Nanobody substitutions against a bacterial monooxygenase

The starting design is a 122-residue nanobody that rests its CDR2 and CDR3 loops against a largely helical patch of a bacterial monooxygenase. All structures and binding effects here are computed, not measured.

Target: MKNPVGPVLRVSDETDKIVAAIEDDNPDREIEIIDRGAYLRVQAEDRLVLTESSLQNYLGSDYRIRSLEAVLSSFSGRVATESDSITWYSGQSGRTGNIAQEGDKQ

Starting binder: EVQLVESGGRLVRTGGSLRLSCAASGFTKSPHTQGWFRQAPGKEREVVAAIYRDGGGKWHADSVKGRFTISRDNAKNTVYLQMNSLKPEDTAVYYCAAGSKYNISVETFQYWGQGTQVTVSS

Predicted starting complex, target first:
């Protein structure tokens, strides 16, 4: 995988359902899940989206994008957060003049 | 050889209860996600409930919440579906399934049982 992007999730009672929502929102992408015991690294090439609608389908109608703050420990790539979705994406090529946000590399 | 074997389907009256069992064998370790699906005549197969390995969560379709409960006995490698307050619309062939992905759809489950018929009479 050349440009892996996506969240690193603290393992909790919600984690399996969050991963399920990610898989629902990215049906045409190969999603790699790397189990690090206390953390799951969830990543895809170039772009990964997670919607509030899919989260609510698995976690209940009161779940919000902000609820992810409790379980999101880090991420790879760049992030764009909107009111009803969060997207991880690769930085632009070159990266000259930009502060490219490199996710957790450990 | 991986096998999923359902049992417990039968004819019951409206308002009755039934427990389905799904015995799994041949896995080198427990499947990550197991679930129950059903298919009524002329309809697409739909998910009813799912359970994740290792004390993970349970998921139930809105149509069965409060009436159906999925559970697992890890010692027996067996997943159950307790079905209470049965209605005629619950009549279907019920399938046990297992897979390595987290999301719950027909396309993502790799192993399927042959199905057990549940018929709910008026």
């Amino acid at each position: 995988m050349k440009n892996p992007v996506g969240p690193v999730l603290r393992v909790s009672d919600e984690t399996d359902k969050i991963v399920a929502a990610i898989e629902d929102d990215n049906p045409d992408r190969e999603i790699e899940i790397i189990d690090r015991g206390a953390y799951l690294r969830v990543q895809a090439e170039d772009r990964l989206v997670l919607t509030e609608s899919s989260l609510q389908n698995y976690l209940g109608s009161d779940y919000r994008i902000r609820s992810l703050e409790a379980v999101l420990s880090s991420f790879s790539g760049r992030v764009a957060t909107e009111s009803d979705s969060i997207t991880w994406y690769s930085g632009q090529s070159g990266r000259t003049g930009n502060i490219a946000q490199e996710g957790d590399k450990q | 050889e991986v096998q999923l074997v359902e049992s417990g389907g039968r004819l019951v009256r409206t308002g009755g209860s039934l427990r389905l069992s799904c015995a799994a064998s041949g896995f080198t370790k427990s499947p990550h996600t197991q679930g129950w699906f059903r298919q009524a005549p002329g309809k697409e197969r739909e998910v009813v409930a799912a359970i994740y390995r290792d004390g993970g969560g349970k998921w139930h379709a809105d149509s069965v919440k409060g009436r159906f409960t999925i559970s697992r006995d890890n010692a027996k490698n067996t997943v159950y579906l307790q079905m209470n307050s049965l209605k005629p619309e619950d009549t279907a062939v019920y399938y046990c399934a297992a897979g390595s992905k987290y999301n719950i759809s027909v396309e993502t489950f790799q192993y399927w049982g042959q199905g057990t018929q549940v018929t709910v009479s008026s």

Numbering runs sequentially along each chain, without an antibody scheme. In CDR2, binder Tyr52, Lys58 and Trp59 meet target Asp16, Lys17, Asn57 and Tyr58. In CDR3, binder Tyr102 and Asn103 lie along the target helix from Asp16 to Asp24, while Ile104 reaches target Tyr58.

The first mutant combines Tyr52Asn and Asn103Asp. Tyr52 leans on target Asp16, and Asn103 contacts target Ala20, Glu23 and Asp24. For predicted binding, the pair is very harmful. No reliable pose emerges; lost aromatic packing or an added acid beside acidic residues could be responsible.

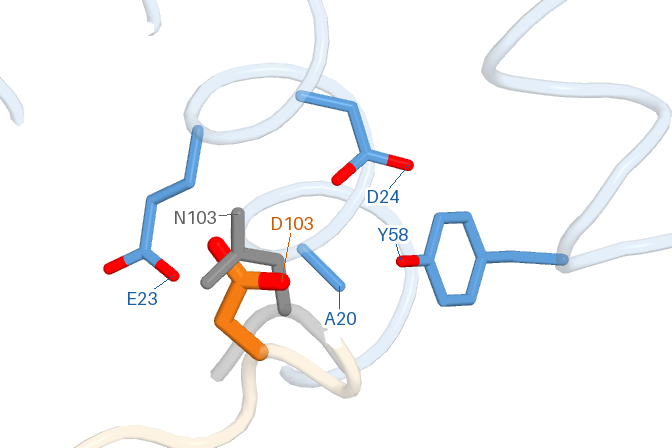
Asn103Asp overlaid on the earlier pose, with the old side chain gray, the new one orange, and target Ala20, Glu23 and Asp24 blue. Only one of the repeated predictions is pictured each time, with dashes for its possible hydrogen bonds; the text follows the consensus of the predictions, so the two can differ.

Tyr102Lys and Asn103Met replace that same asparagine and a ring spanning target Asp16, Val19, Ala20, Glu23 and Ile33. The call is that modelled binding is sharply down. The binder's placement becomes uncertain, and lysine may be a poor match for that partly nonpolar surface.

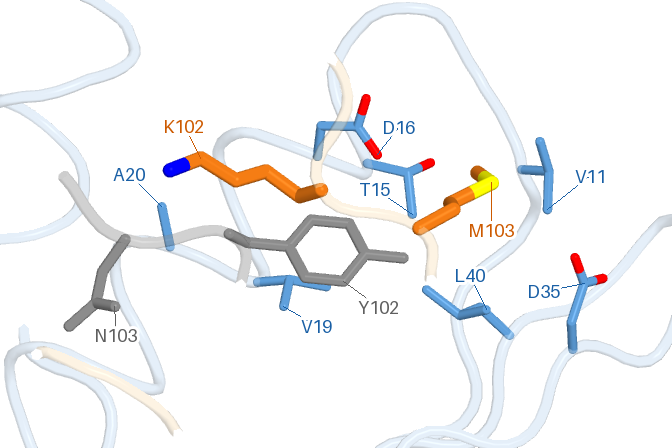
Tyr102Lys and Asn103Met with target Asp16, Val19 and Ala20.

Trp59Tyr changes a residue that lies against target Tyr58 and hydrogen-bonds to the backbone of target Asn57. With this substitution, affinity is expected to fall steeply. No dependable pose remains, suggesting that tyrosine cannot reproduce the indole's packing and bonding geometry.

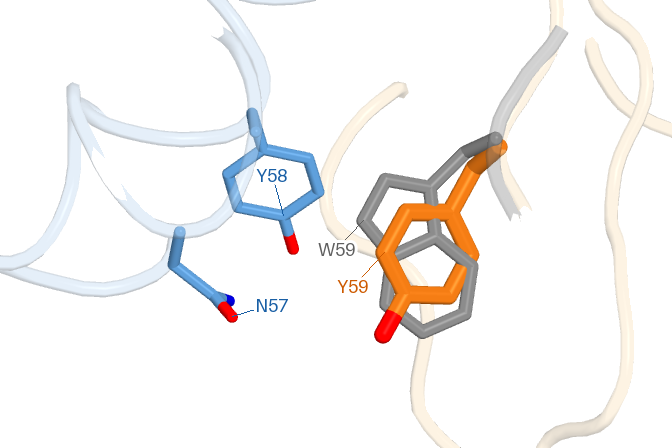
Trp59Tyr overlaid beside target Asn57 and Tyr58.

His32Tyr alters a CDR1 residue that only grazes target Asp16. Its predicted effect is a large impairment. The mutant cannot be placed with confidence, which so faint a contact does not explain.

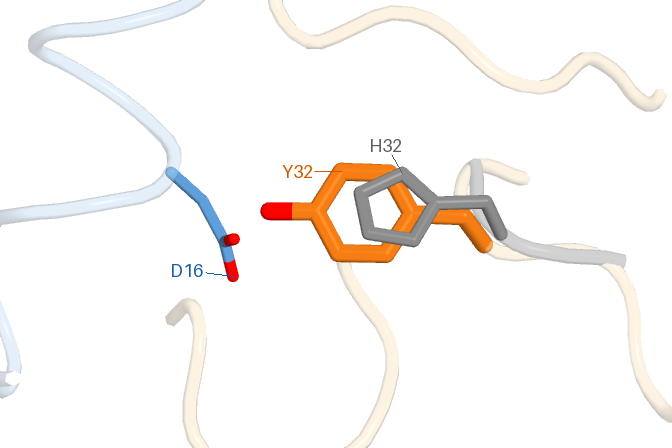
His32Tyr overlaid near target Asp16.

Asn103Ser shortens the residue that rests on target Ala20 and Glu23 and hydrogen-bonds to Glu23 and Asp24. The computed verdict is beneficial, making this the best design so far. Serine keeps both bonds while giving up the packing, and binder Lys101 now meets target Glu23. A smaller side chain may let the loop settle better.

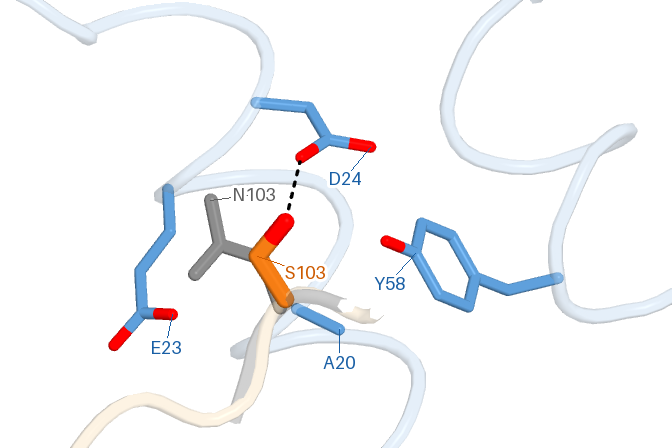
Asn103Ser with target Ala20, Glu23 and Asp24.

With Ser103 carried forward, Tyr52Asn and Lys101Arg change residues touching target Asp16 and Glu23, respectively. Against the best design so far, the computed outcome is strongly negative. There is no trustworthy pose, as with the earlier Tyr52Asn mutant, which casts suspicion on that substitution without isolating it.

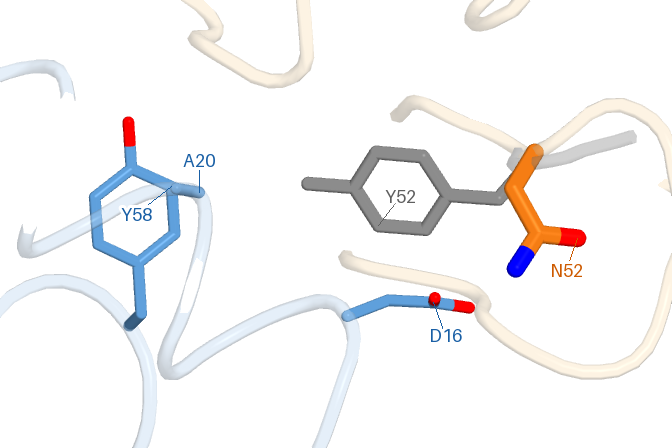
Tyr52Asn overlaid near target Asp16, Ala20 and Tyr58.

Lys101Val and Ser103Asn replace the lysine against target Glu23 and the serine bonded to Glu23 and Asp24. For modelled binding, they are very harmful, leaving no clear pose. Because the starting design accommodates Asn103, valine at 101 is the likelier cause of the lost pose.

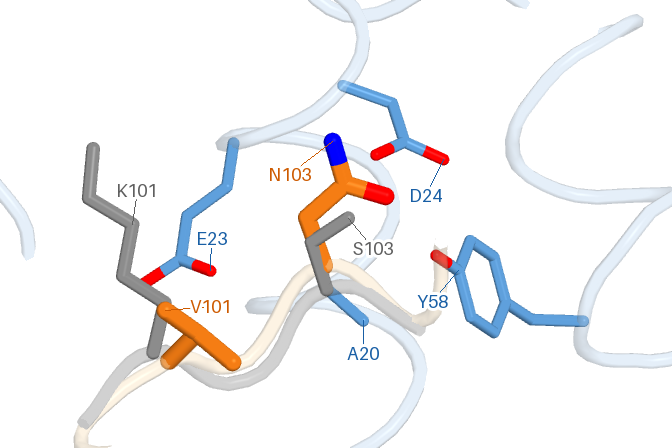
Lys101Val and Ser103Asn overlaid near target Glu23 and Asp24.

Lys101Gly removes the side chain beside target Glu23, and Gln110Ala trims one with no lasting target contact. Here the call is that predicted binding is far down. The pose is again uncertain. Lys101 may supply useful charge or loop support, though Gln110Ala could also contribute.

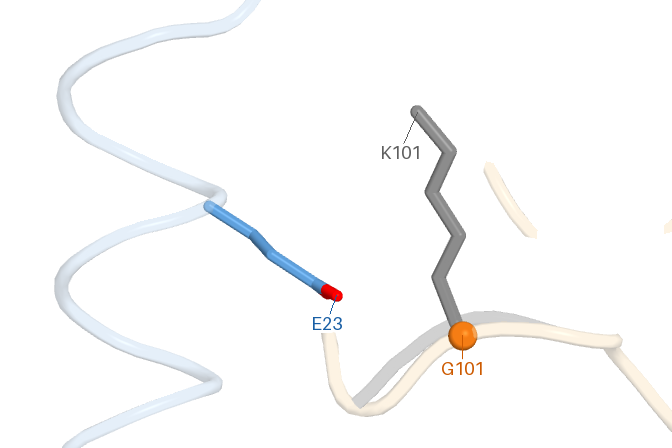
Lys101Gly overlaid near target Glu23.

Gly55Tyr adds a ring where there is no steady contact, and Ser105Arg replaces a serine hydrogen-bonded to target Asp24. With both, affinity is expected to increase, and they are carried forward. Tyr55 covers target Val11, Thr15, Asp16 and Leu40, with a backbone hydrogen bond to Asp16 and another hydrogen bond to Asp35. Binder Gly56 also gains a backbone bond to Asp16, and Arg105 rests on target Asp24. The broader interface probably helps, though the substitutions' shares are unknown.

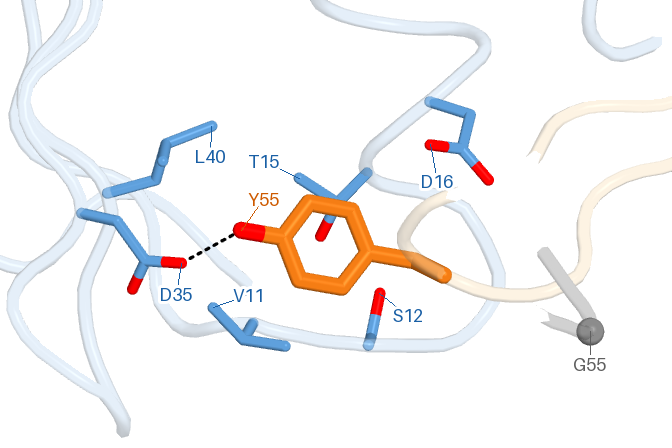
Gly55Tyr in the new pose, with target Val11, Thr15, Asp16, Asp35 and Leu40.

Tyr55Leu replaces that ring, while Gly57Ser changes a residue with a backbone bond to target Asp16. The prediction is a wash, so neither is kept. Leu55 touches only target Val11 and binder Gly56 loses its bond, but Ser57 both packs against and hydrogen-bonds to Asp16. The gains and losses may cancel.

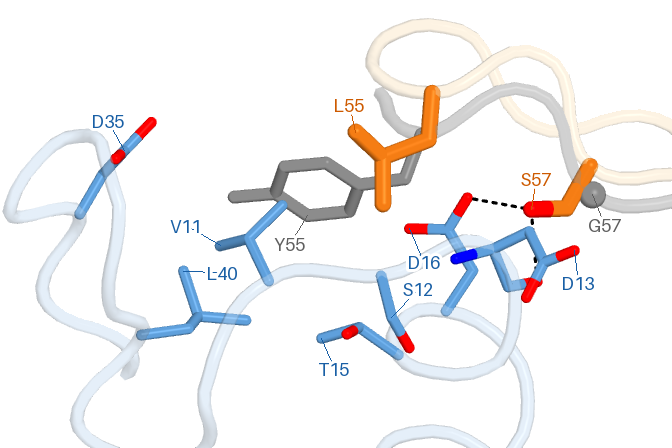
Tyr55Leu and Gly57Ser with target Val11, Thr15 and Asp16.

Tyr52Trp and Tyr55Trp enlarge the rings on target Asp16 and the target's Val11 and Leu40 patch. The modelled verdict is beneficial, and both join the best design so far. Trp52 now reaches target Lys17 and Tyr58 as well as Asp16, while Trp55 retains the tyrosine's contacts except the bond to target Asp35. Wider aromatic coverage plausibly explains the gain.

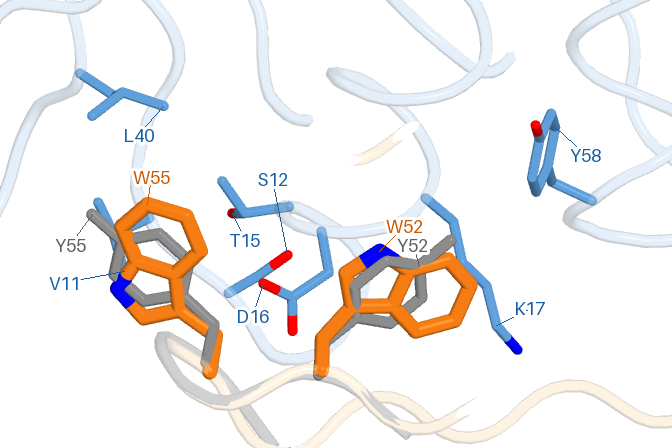
Tyr52Trp and Tyr55Trp with target Val11, Asp16, Lys17, Leu40 and Tyr58.

Tyr102Phe takes the hydroxyl off the ring lying over target Val19, Ala20 and their neighbours. Compared with the best design so far, computed binding is flat, and tyrosine stays. Every contact persists, suggesting that the ring does the work.

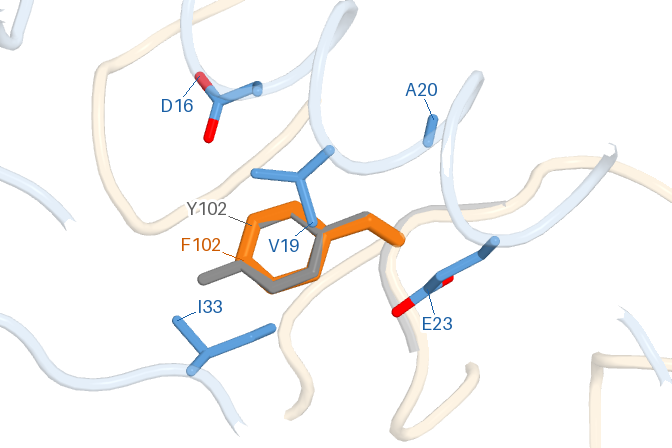
Tyr102Phe with target Asp16, Val19, Ala20, Glu23 and Ile33.

Trp55Tyr changes the ring on the target's Val11 patch, and Lys58Thr changes a residue with a backbone bond to target Lys17. For predicted binding, the pair is inconsequential and is not kept. Tyr55 loses target Leu40 but holds the other contacts. Thr58 keeps its bond, presumably because that bond does not need the lysine side chain.

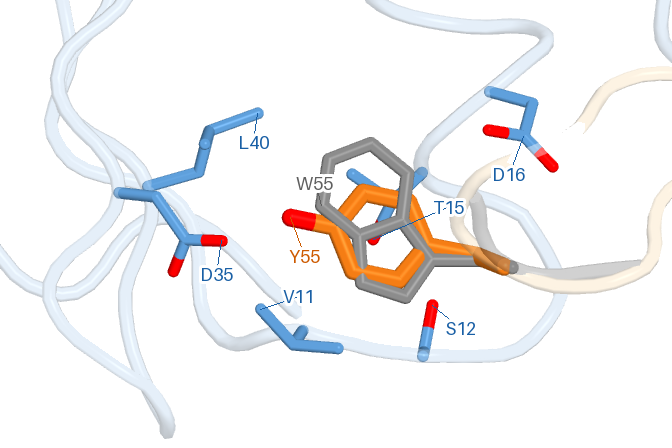
Trp55Tyr with target Val11, Thr15, Asp16 and Leu40.

Ser103Val and Arg105Asn replace the serine bonded to target Glu23 and Asp24 and the arginine against Asp24. The call is that computed binding is down. Val103 packs against both acids and keeps the backbone bond to Glu23 but loses the bond to Asp24, which Asn105 only brushes. This acidic spot seems to prefer a hydrogen-bond donor with positive charge nearby.

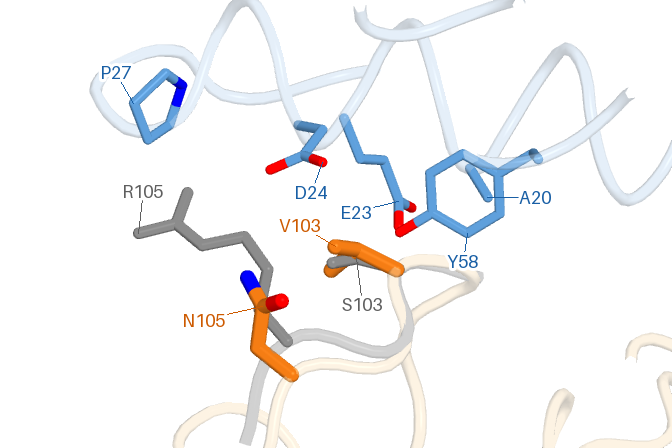
Ser103Val and Arg105Asn with target Glu23, Asp24 and Pro27.

Gly56Ala and Trp59Thr alter the glycine bonded to target Asp16 and the indole at target Asn57 and Tyr58. With these, affinity is predicted to decrease. Both hydrogen bonds disappear, leaving Ala56 scarcely in reach of Asp16 and Thr59 of Tyr58. Either loss could account for the decline.

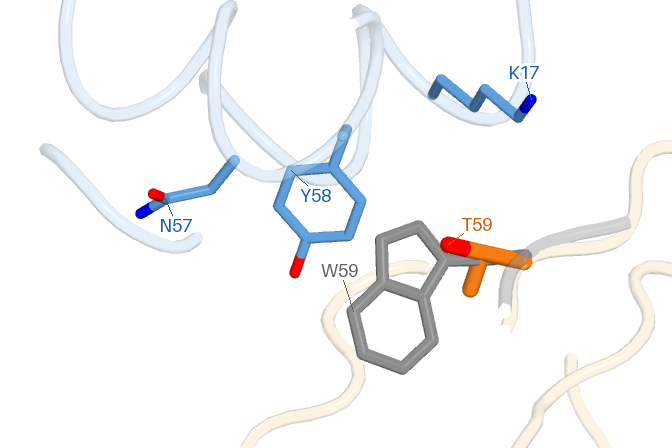
Trp59Thr with target Lys17, Asn57 and Tyr58.

Trp52Asn and Trp55His shrink the rings that together cover target Val11, Thr15, Asp16, Lys17, Leu40 and Tyr58. The predicted effect is a severe impairment. Asn52 retains only Asp16, and His55 loses Thr15 while adding a hydrogen bond to Asp16. Lost packing apparently outweighs both that bond and the easing of a close like-charge approach between binder Asp54 and target Asp16.

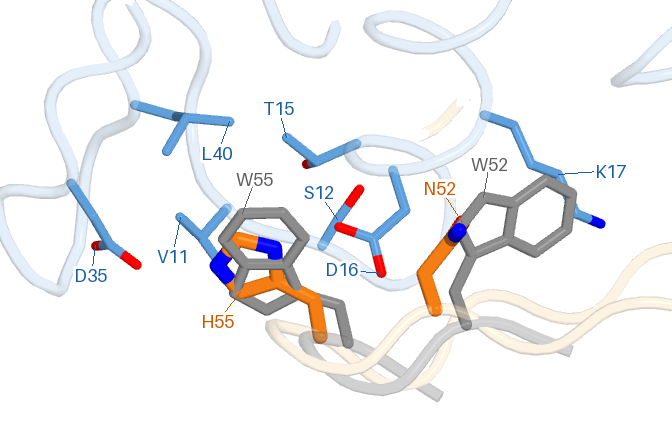
Trp52Asn and Trp55His with target Val11, Thr15, Asp16, Lys17 and Tyr58.

Ile104Val trims a residue that rests on target Tyr58 and shares a backbone bond with it. The computed verdict is inconsequential, so isoleucine stays. Valine preserves both interactions, suggesting that the extra carbon is dispensable. Binder Arg105 gains a salt bridge to target Asp24 without evident benefit.

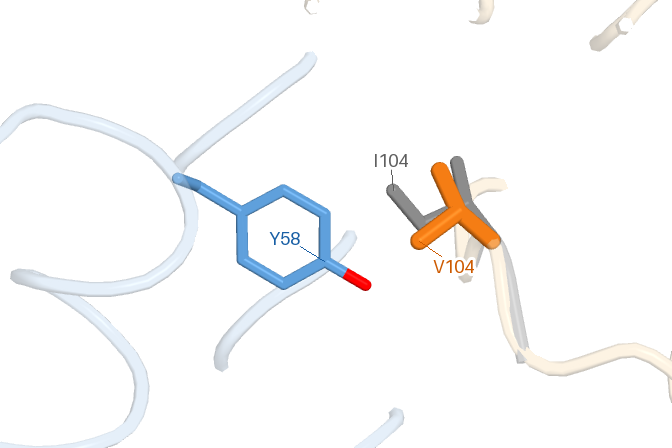
Ile104Val with target Tyr58.

The best design overall carries Tyr52Trp, Gly55Trp, Asn103Ser and Ser105Arg. Its interface is confidently modelled, and its predicted binding is far better than that of the starting design.

Final binder: EVQLVESGGRLVRTGGSLRLSCAASGFTKSPHTQGWFRQAPGKEREVVAAIWRDWGGKWHADSVKGRFTISRDNAKNTVYLQMNSLKPEDTAVYYCAAGSKYSIRVETFQYWGQGTQVTVSS

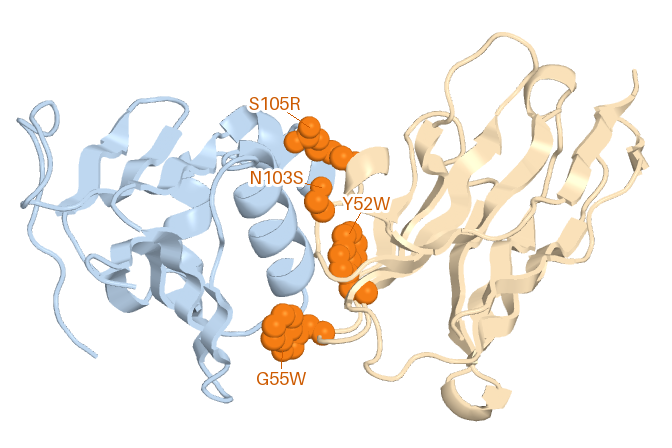
The final complex, with the target pale blue, the binder pale orange and side chains that differ from the start as orange spheres.

Against this target, the predictions favor broad aromatic coverage around the helix bearing Asp16. On the binder, that means tryptophan at 52, tryptophan or tyrosine at 55 over target Val11, tyrosine or phenylalanine at 102 over target Val19 and Ala20, and Trp59 against target Asn57 and Tyr58. Leucine at 55 is tolerated alongside Ser57. Facing target Glu23 and Asp24, they favor a small hydrogen-bond donor, Ser103, flanked by Lys101 and Arg105. Binder positions 58 and 104 accept threonine and valine, respectively, with their backbone bonds intact.

The predictions disfavor tyrosine at binder position 32 or 59. With less certainty, since these substitutions come in pairs, they also argue against asparagine at 52, lysine at 102, replacing Lys101, and acidic or hydrophobic side chains at 103.